Worked problems: a nanobody on an actinomycete acyl carrier protein

The target is an acyl carrier protein from Actinomycetes, possibly one domain of a longer protein. Acyl carrier proteins ferry growing acyl chains between enzymes. All structures and binding outcomes below are computed; none was measured in a laboratory. Residues are numbered sequentially along each chain, not by an antibody scheme.

Target sequence: MKAIDLDSLIEILIEHGERDEDMDDELTAEQRDVPLADLGFDSLGVFNATVRISEQYGVEIPYDDVVQAKTLDDIVTVVNKTLATQGN

Starting nanobody: QVQLVESGGGSVQAGGSLRLSCAASGSISDISIFGWFRQAPGKEREGVAALSLTLGAAYYANSVKGRFTVSLDNAKNTVYLQMNSLKPEDTALYYCAAVLPSSARRYPGEPSIYWGQGTQVTVSA

Computed backbone of the complex, before any changes:
Amino acid sequence: MKAIDLDSLIEILIEHGERDEDMDDELTAEQRDVPLADLGFDSLGVFNATVRISEQYGVEIPYDDVVQAKTLDDIVTVVNKTLATQGN
Amino acid sequence: QVQLVESGGGSVQAGGSLRLSCAASGSISDISIFGWFRQAPGKEREGVAALSLTLGAAYYANSVKGRFTVSLDNAKNTVYLQMNSLKPEDTALYYCAAVLPSSARRYPGEPSIYWGQGTQVTVSA
Repeated sequence: MKAIDLDSLIEILIEHGERDEDMDDELTAEQRDVPLADLGFDSLGVFNATVRISEQYGVEIPYDDVVQAKTLDDIVTVVNKTLATQGN
Repeated sequence: QVQLVESGGGSVQAGGSLRLSCAASGSISDISIFGWFRQAPGKEREGVAALSLTLGAAYYANSVKGRFTVSLDNAKNTVYLQMNSLKPEDTALYYCAAVLPSSARRYPGEPSIYWGQGTQVTVSA
């Protein structure tokens, strides 16, 4: 568990992201460059996802780094950068 | 350093109300968001409410919308969670959390998220 991939992030967000109930599509990898706000995620969803990722991967992902990420791809990049610098 | 101390938990029958408090102290002027998380037995810790100080807005998990309200008393540096219409599935250990942005961190390894020790809420059918 040294890296997250896009599909793993999507699974976390489906289960824990508190996506806006008014969204009528499934979250998929095809939306990797769509802004998170346009995908129905708010500050609580981002906060919860940050906590979940930190627990699953055994590192502390800084919340403000995740908030600065605008897309699913950006989150994957931030998380993998953190794993490379904090990982054992 | 940031310290968070939760209080106000207890036992209540379904349909009842409780108000949780989270007293924040220490180096708290730069906190960007407060959150309430909960963890039921055998489950992962899940966020239920957040108050963004930068946006001035509150956000809620779908399962608690309309029943829970998060607020801040700036004079007391205390975040509240008002929980109404409680259900047995709200039974959990409730944690207060606070986010310290990287620009406000003062030493290597300082946490980005500070946690309280939790307060138990038990809702009987």

In the starting model, the nanobody lies across helices and loops of the target, using its CDRs and much of its framework. Binder I33, F37, V99 and I113 gather around target F47, with Y63 and V51 close by. Around this nonpolar center the target is rich in acids. Binder R45 forms a salt bridge with target E55, S102 hydrogen-bonds to D64, S112 to E60, and N62 to E18. E44 pairs with target R52, and Y59 covers D42 and S43. Each problem changes the parent, meaning the best design so far.

1. What happens with L53T/P101K/I113S? L53, in CDR2, has no steady target contact. P101, in CDR3, only grazes D64. I113, also in CDR3, packs against F47, and its backbone hydrogen-bonds to E60. Prediction: the candidate is far inferior by the score, and the parent stays. The model finds no dependable placement, so the new contacts cannot be read. Serine's small, polar side chain is a poor substitute for isoleucine beside F47, which may contribute, but three substitutions arrive together.

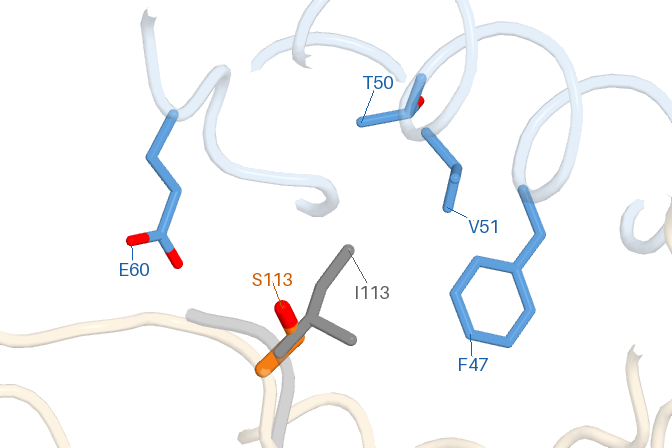
Close-up of I113S laid onto the earlier design's pose, with the old side chain gray, the new one orange and target residues F47, T50, V51 and E60 blue. These views use one predicted model apiece and draw its polar contacts as dashes; the text counts only contacts that most of the models share.

2. What if the same loop takes V99P/P101R/I113L? V99 packs on F47 and Y63, P101 lightly touches D64, and I113 covers F47 while its backbone bonds to E60. Prediction: binding is unchanged, and the parent stays. P99 still meets F47 and Y63, R101 still only skims D64, and L113 keeps F47 but loses the backbone bond to E60. Positions 99 and 113 both remain nonpolar, which probably helps preserve the fit.

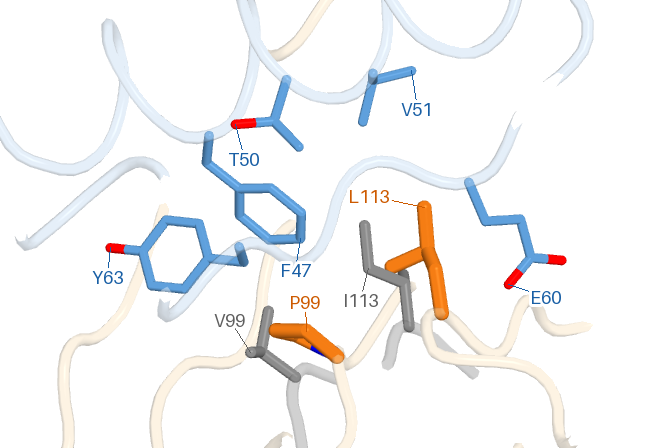
Close-up of I113L and V99P with target residues F47, T50, V51, E60 and Y63.

3. How does V99E/S102R/I113V fare? V99 rests on F47 and Y63, S102 hydrogen-bonds to D64 through backbone and side chain, and I113 has the contacts described above. Prediction: the effect is strongly negative, and the parent stays. No trustworthy pose emerges. E99 would put a negative charge in a nonpolar spot on an acidic target, a likely handicap, though the trio cannot be separated.

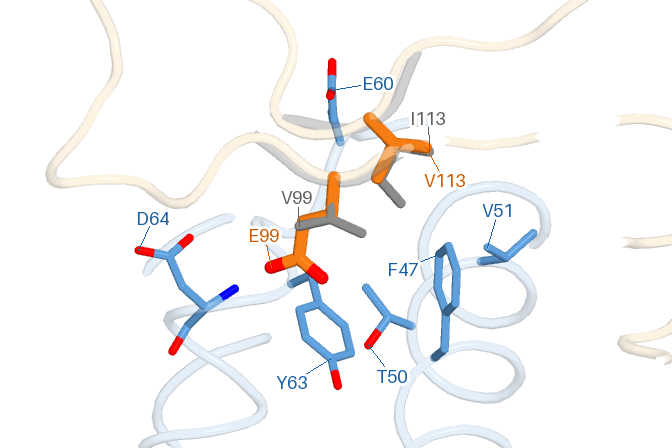
Close-up of V99E and I113V laid onto the earlier design's pose, with target residues F47, T50, V51, E60, Y63 and D64.

4. Does L55R, alone in CDR2, matter? L55 just brushes target S43. Prediction: binding is unchanged, and the parent stays. R55 brushes S43 in the same way. A position with so little contact probably has little to lose, even when a nonpolar side chain becomes charged.

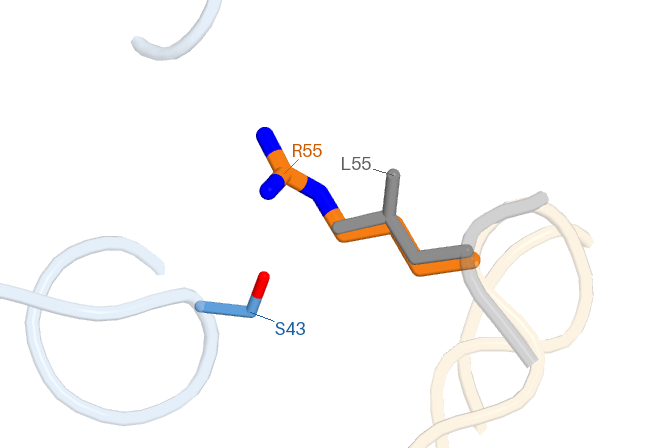
Close-up of L55R with target residue S43.

5. What does Y59V do? Y59, at the end of CDR2, packs on D42 and S43. Prediction: this substitution impairs binding, and the parent stays. V59 packs on D42 and L44 but leaves S43, and the backbone bond from I113 to E60 also disappears. Valine is smaller and lacks the aromatic ring, so it likely covers this edge less well.

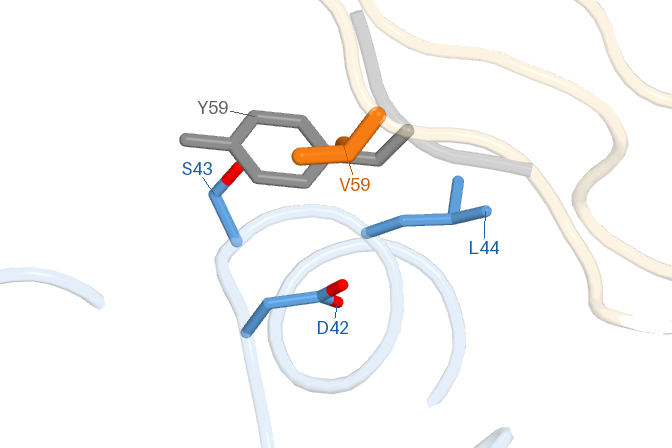
Close-up of Y59V with target residues D42, S43 and L44.

6. What follows from S102W/I113L? S102 gives its two hydrogen bonds to D64, while I113 packs on F47 and bonds to E60 through its backbone. Prediction: binding is improved, and this candidate becomes the parent. W102 trades the D64 bonds for packing on E60, I61, P62 and T82. L113 packs on F47 and Y63 but loses the E60 bond. Elsewhere, S32 gains a hydrogen bond to D64, while R45 loses its salt bridge with E55. Tryptophan's broad aromatic surface plausibly helps, but the pair is not separated.

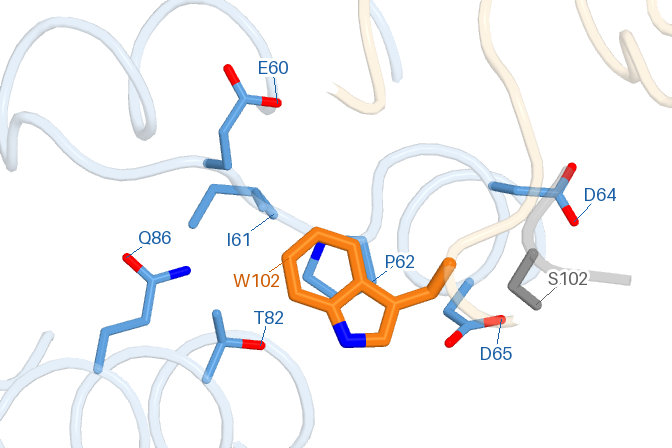
Close-up of S102W with target residues E60, I61, P62, D64, D65, T82 and Q86.

7. Now take A50L alone. A50, in CDR2, packs on L44. Is more bulk welcome here? Prediction: the candidate is superior by the score and becomes the parent. L50 reaches S43, L44 and F47. W102 gains a backbone hydrogen bond to D64, while S32 loses its own bond to that residue and L113 moves off F47. The larger nonpolar side chain probably pays by covering more of the target's nonpolar surface.

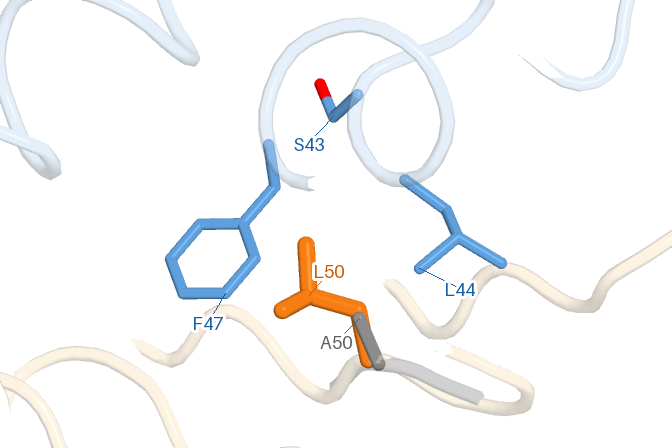
Close-up of A50L with target residues S43, L44 and F47.

8. What if three nonpolar residues are resized, as I33V/L50A/L113I? I33, in CDR1, packs on F47 and V67; L50 covers S43, L44 and F47; L113 packs on Y63. Prediction: binding is greatly reduced, and the parent stays. V33 packs on F47 and Y63, A50 only grazes L44 and F47, and I113 packs on F47. W102 loses E60, I61 and its bond to D64, although R45 regains E55. Less nonpolar bulk at 33 and 50 may loosen the fit, but the shares are unknown.

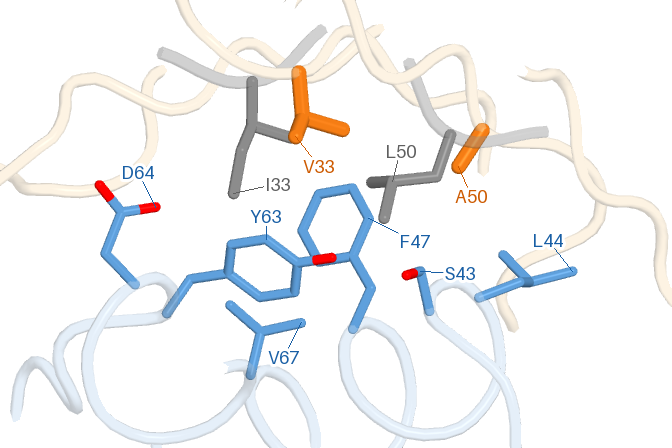
Close-up of I33V and L50A with target residues S43, L44, F47, Y63, D64 and V67.

9. Does Y59 need its hydroxyl? Y59F tests this where tyrosine packs on D42, S43 and L44. Prediction: no real change, and the parent stays. F59 keeps all three contacts. The aromatic ring seems to matter more here than the hydroxyl, in keeping with the loss seen for Y59V.

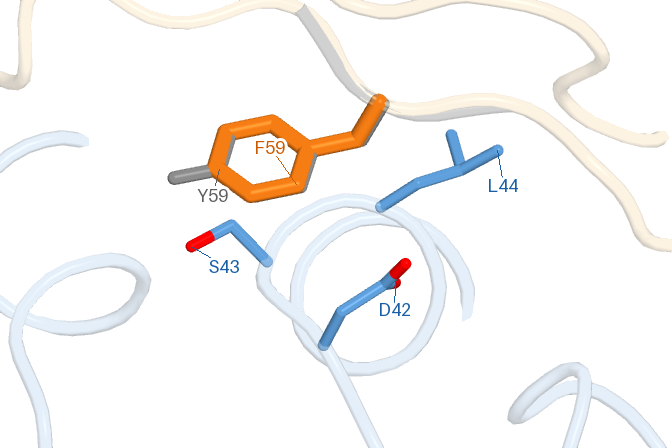
Close-up of Y59F with target residues D42, S43 and L44.

10. How does L55W/V99I/L113N compare? L55 lightly touches S43, V67 and Q68; V99 packs on F47 and Y63; L113 packs on Y63. Prediction: the candidate is far inferior, and the parent stays. The model cannot place it reliably. Asparagine is polar where leucine offered a nonpolar surface, a plausible weakness, though the other two substitutions may share the blame.

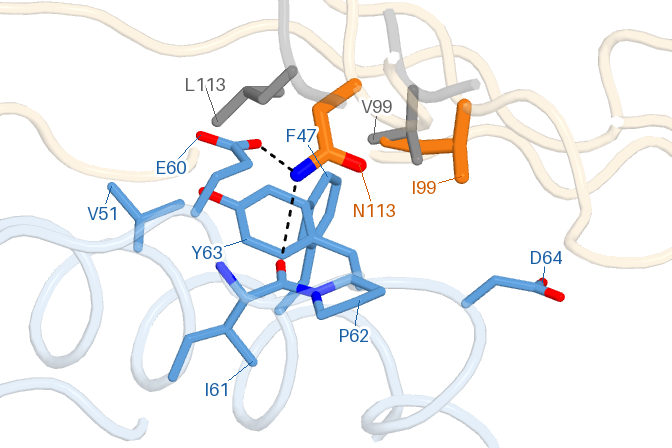
Close-up of L113N and V99I with target residues F47, V51, E60, I61, P62, Y63 and D64.

11. What becomes of I33K/P111Y/S112A? I33 packs on F47 and V67, and P111 skims E60. S112 hydrogen-bonds to E60 through its backbone and side chain, and its side chain also bonds to the backbone of I61. Prediction: binding is severely impaired, and the parent stays. Again there is no dependable pose. K33 would bring a charge to a nonpolar contact, a likely problem, but the combination leaves its share open.

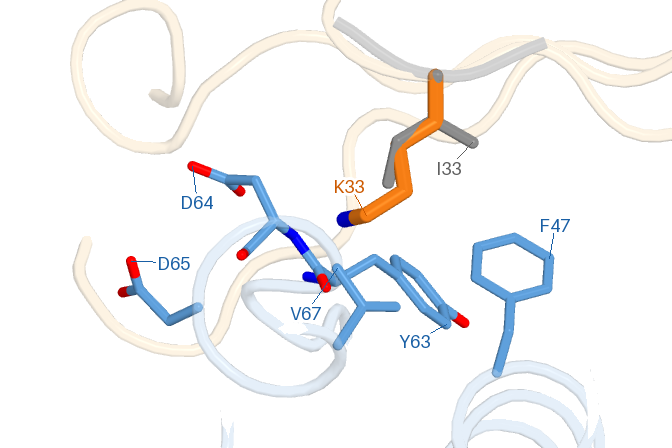
Close-up of I33K laid onto the earlier design's pose, with target residues F47, Y63, D64, D65 and V67.

12. What does S32D/L50F/L55F do? S32 grazes D64, L50 packs on S43, L44 and F47, and L55 touches S43, V67 and Q68 lightly. Prediction: the effect is strongly negative, and the parent stays. F50 keeps its three contacts, but D32 and F55 hold nothing steadily. I33 leaves V67, and W102 leaves E60 and I61, despite a regained salt bridge between R45 and E55. D32 adds a negative charge near acidic D64, so repulsion may contribute.

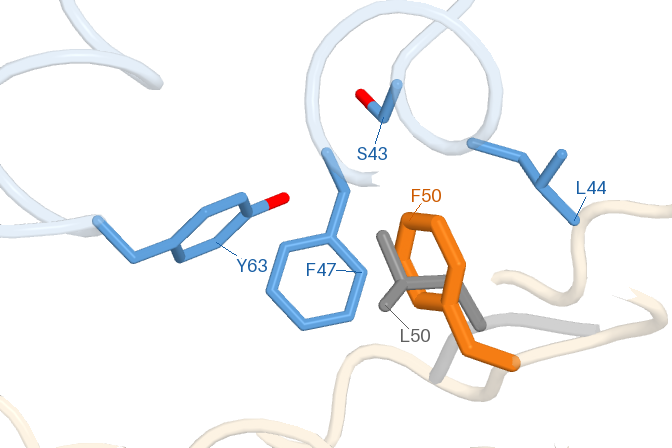
Close-up of L50F with target residues S43, L44, F47 and Y63.

13. Is the proline at 111 needed? P111T changes a CDR3 residue that only skims E60. Prediction: binding is unchanged, and the parent stays. T111 touches E60 just as lightly, so the position probably contributes little through its side chain.

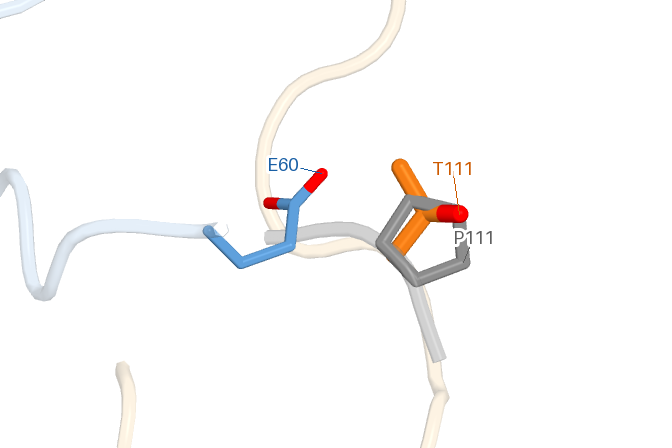
Close-up of P111T with target residue E60.

14. Can the nonpolar residues be swapped as L50I/L113F? L50 covers S43, L44 and F47, and L113 packs on Y63. Prediction: the score hardly moves, and the parent stays. I50 keeps its contacts. F113 packs on F47, V51 and Y63, with a backbone bond to E60. S32 and T54 gain bonds to D64, but W102 loses its bond there and S112 loses the one to I61. These gains and losses may offset one another.

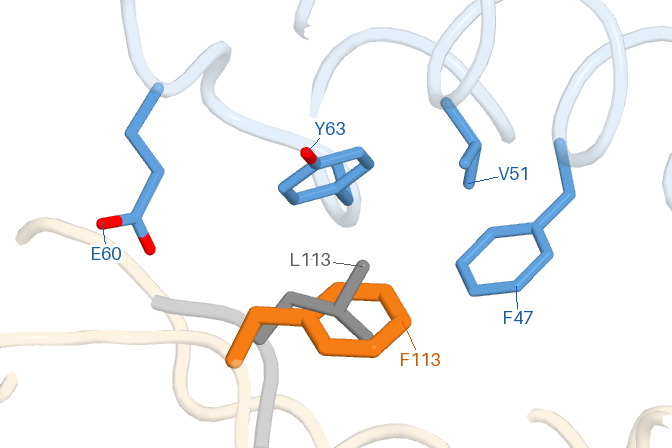
Close-up of L113F with target residues F47, V51, E60 and Y63.

15. What of L50I/T54S/P111T? L50 has the contacts just described, T54 grazes Q68, and P111 grazes E60. Prediction: binding is unchanged, and the parent stays. All three new residues keep their predecessors' contacts. W102 adds packing on Q86, while S112 loses its bond to the I61 backbone. Isoleucine and leucine are similar in size and polarity, which fits the even result.

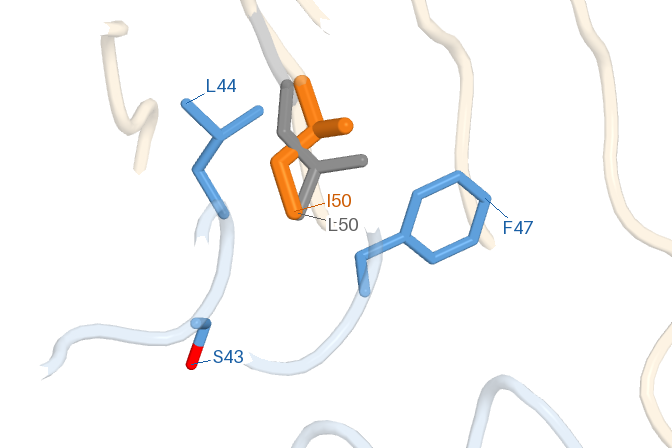
Close-up of L50I with target residues S43, L44 and F47.

16. What happens with L50A/S52I/S112R? L50 packs on S43, L44 and F47; S52, in CDR2, makes no steady contact; S112 has its bonds to E60 and I61. Prediction: binding is improved, and this candidate becomes the parent. A50 barely reaches L44 and F47, but I52 packs on S43 and V67. R112 keeps the backbone bond to E60, loses the side-chain bonds and packs on Y63. L113 gains V51 and a backbone bond to E60. I52's new nonpolar contact may offset the trimming at 50, but the trio is not separated.

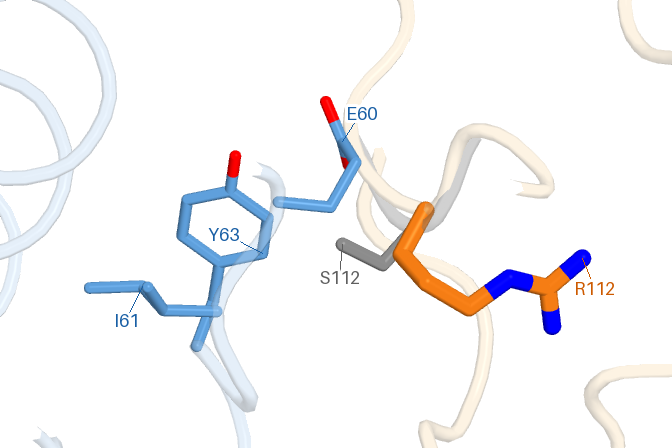
Close-up of S112R with target residues E60, I61 and Y63.

17. Does S32 earn its place? S32G removes a side chain that only grazes D64. Prediction: there is no meaningful change, and the parent stays. G32 has no steady target contact, so the serine's light touch was probably worth little.

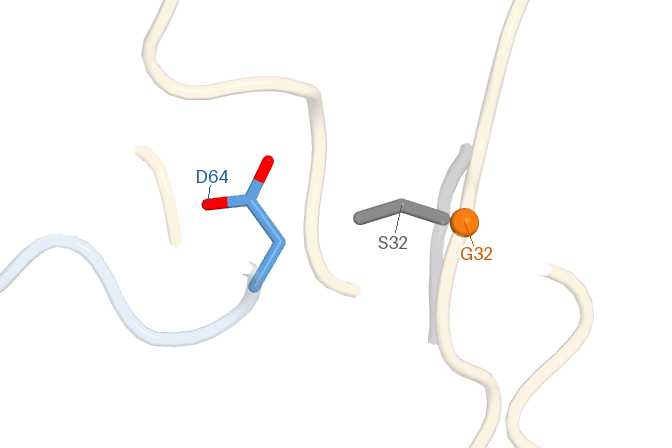
Close-up of S32G with target residue D64.

18. Finally, what about P101K/L113I? P101 skims D64, while L113 packs on V51 and Y63 and bonds to E60 through its backbone. Prediction: binding is reduced, and the parent stays. K101 still only skims D64. I113 packs on F47 and Y63 but loses V51 and the E60 bond, and W115 also leaves V51. Those losses may outweigh R112's new packing on E60, though the two substitutions are not separated.

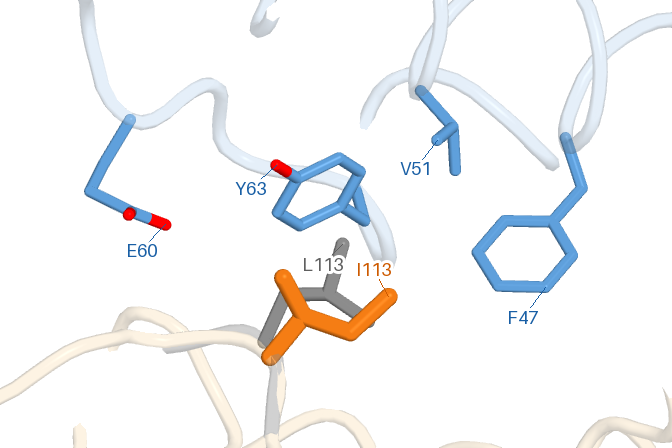
Close-up of L113I with target residues F47, V51, E60 and Y63.

The overall best is therefore the parent from problem 16. It differs from the start by S52I, S102W, S112R and I113L, with position 50 back to alanine, and is predicted to be far superior to the start.

Final nanobody: QVQLVESGGGSVQAGGSLRLSCAASGSISDISIFGWFRQAPGKEREGVAALILTLGAAYYANSVKGRFTVSLDNAKNTVYLQMNSLKPEDTALYYCAAVLPWSARRYPGEPRLYWGQGTQVTVSA

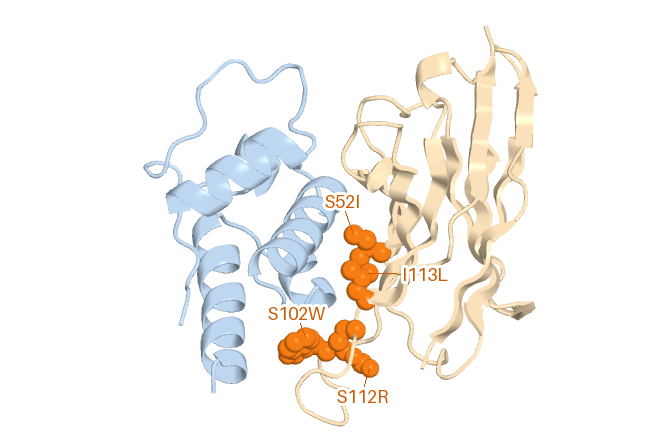
The whole final complex, with the target pale blue, the binder pale orange and the side chains that differ from the start shown as orange spheres.

What does this target want from a binder? The predictions favor a nonpolar center facing F47, V51, Y63 and V67, supplied by binder positions 33, 99 and 113. Candidates with a charge at 33 or 99, or a polar residue at 113, all fare far worse, though always alongside other substitutions. At 113, leucine appears in both the improving pair and the final design, and phenylalanine is tolerated in one pairing. Position 59 favors an aromatic ring: phenylalanine matches tyrosine, while valine is worse.

Tryptophan at 102, over E60, I61, P62 and T82, is favored as part of a pair. Position 50 depends on its surroundings: leucine alone improves on alanine, yet alanine returns in the final design beside I52. Isoleucine at 52 and arginine at 112 are supported only together with that change. Framework R45, E44 and N62 make polar contacts with the target's charged rim, but were never varied.

Positions 32, 55, 101 and 111 touch the target lightly and tolerate some changes. Even there, caution is sensible: aspartate at 32, near the target's acids, and large aromatics at 55 or 111 occur only in candidates predicted to be far worse, where their own share remains unknown.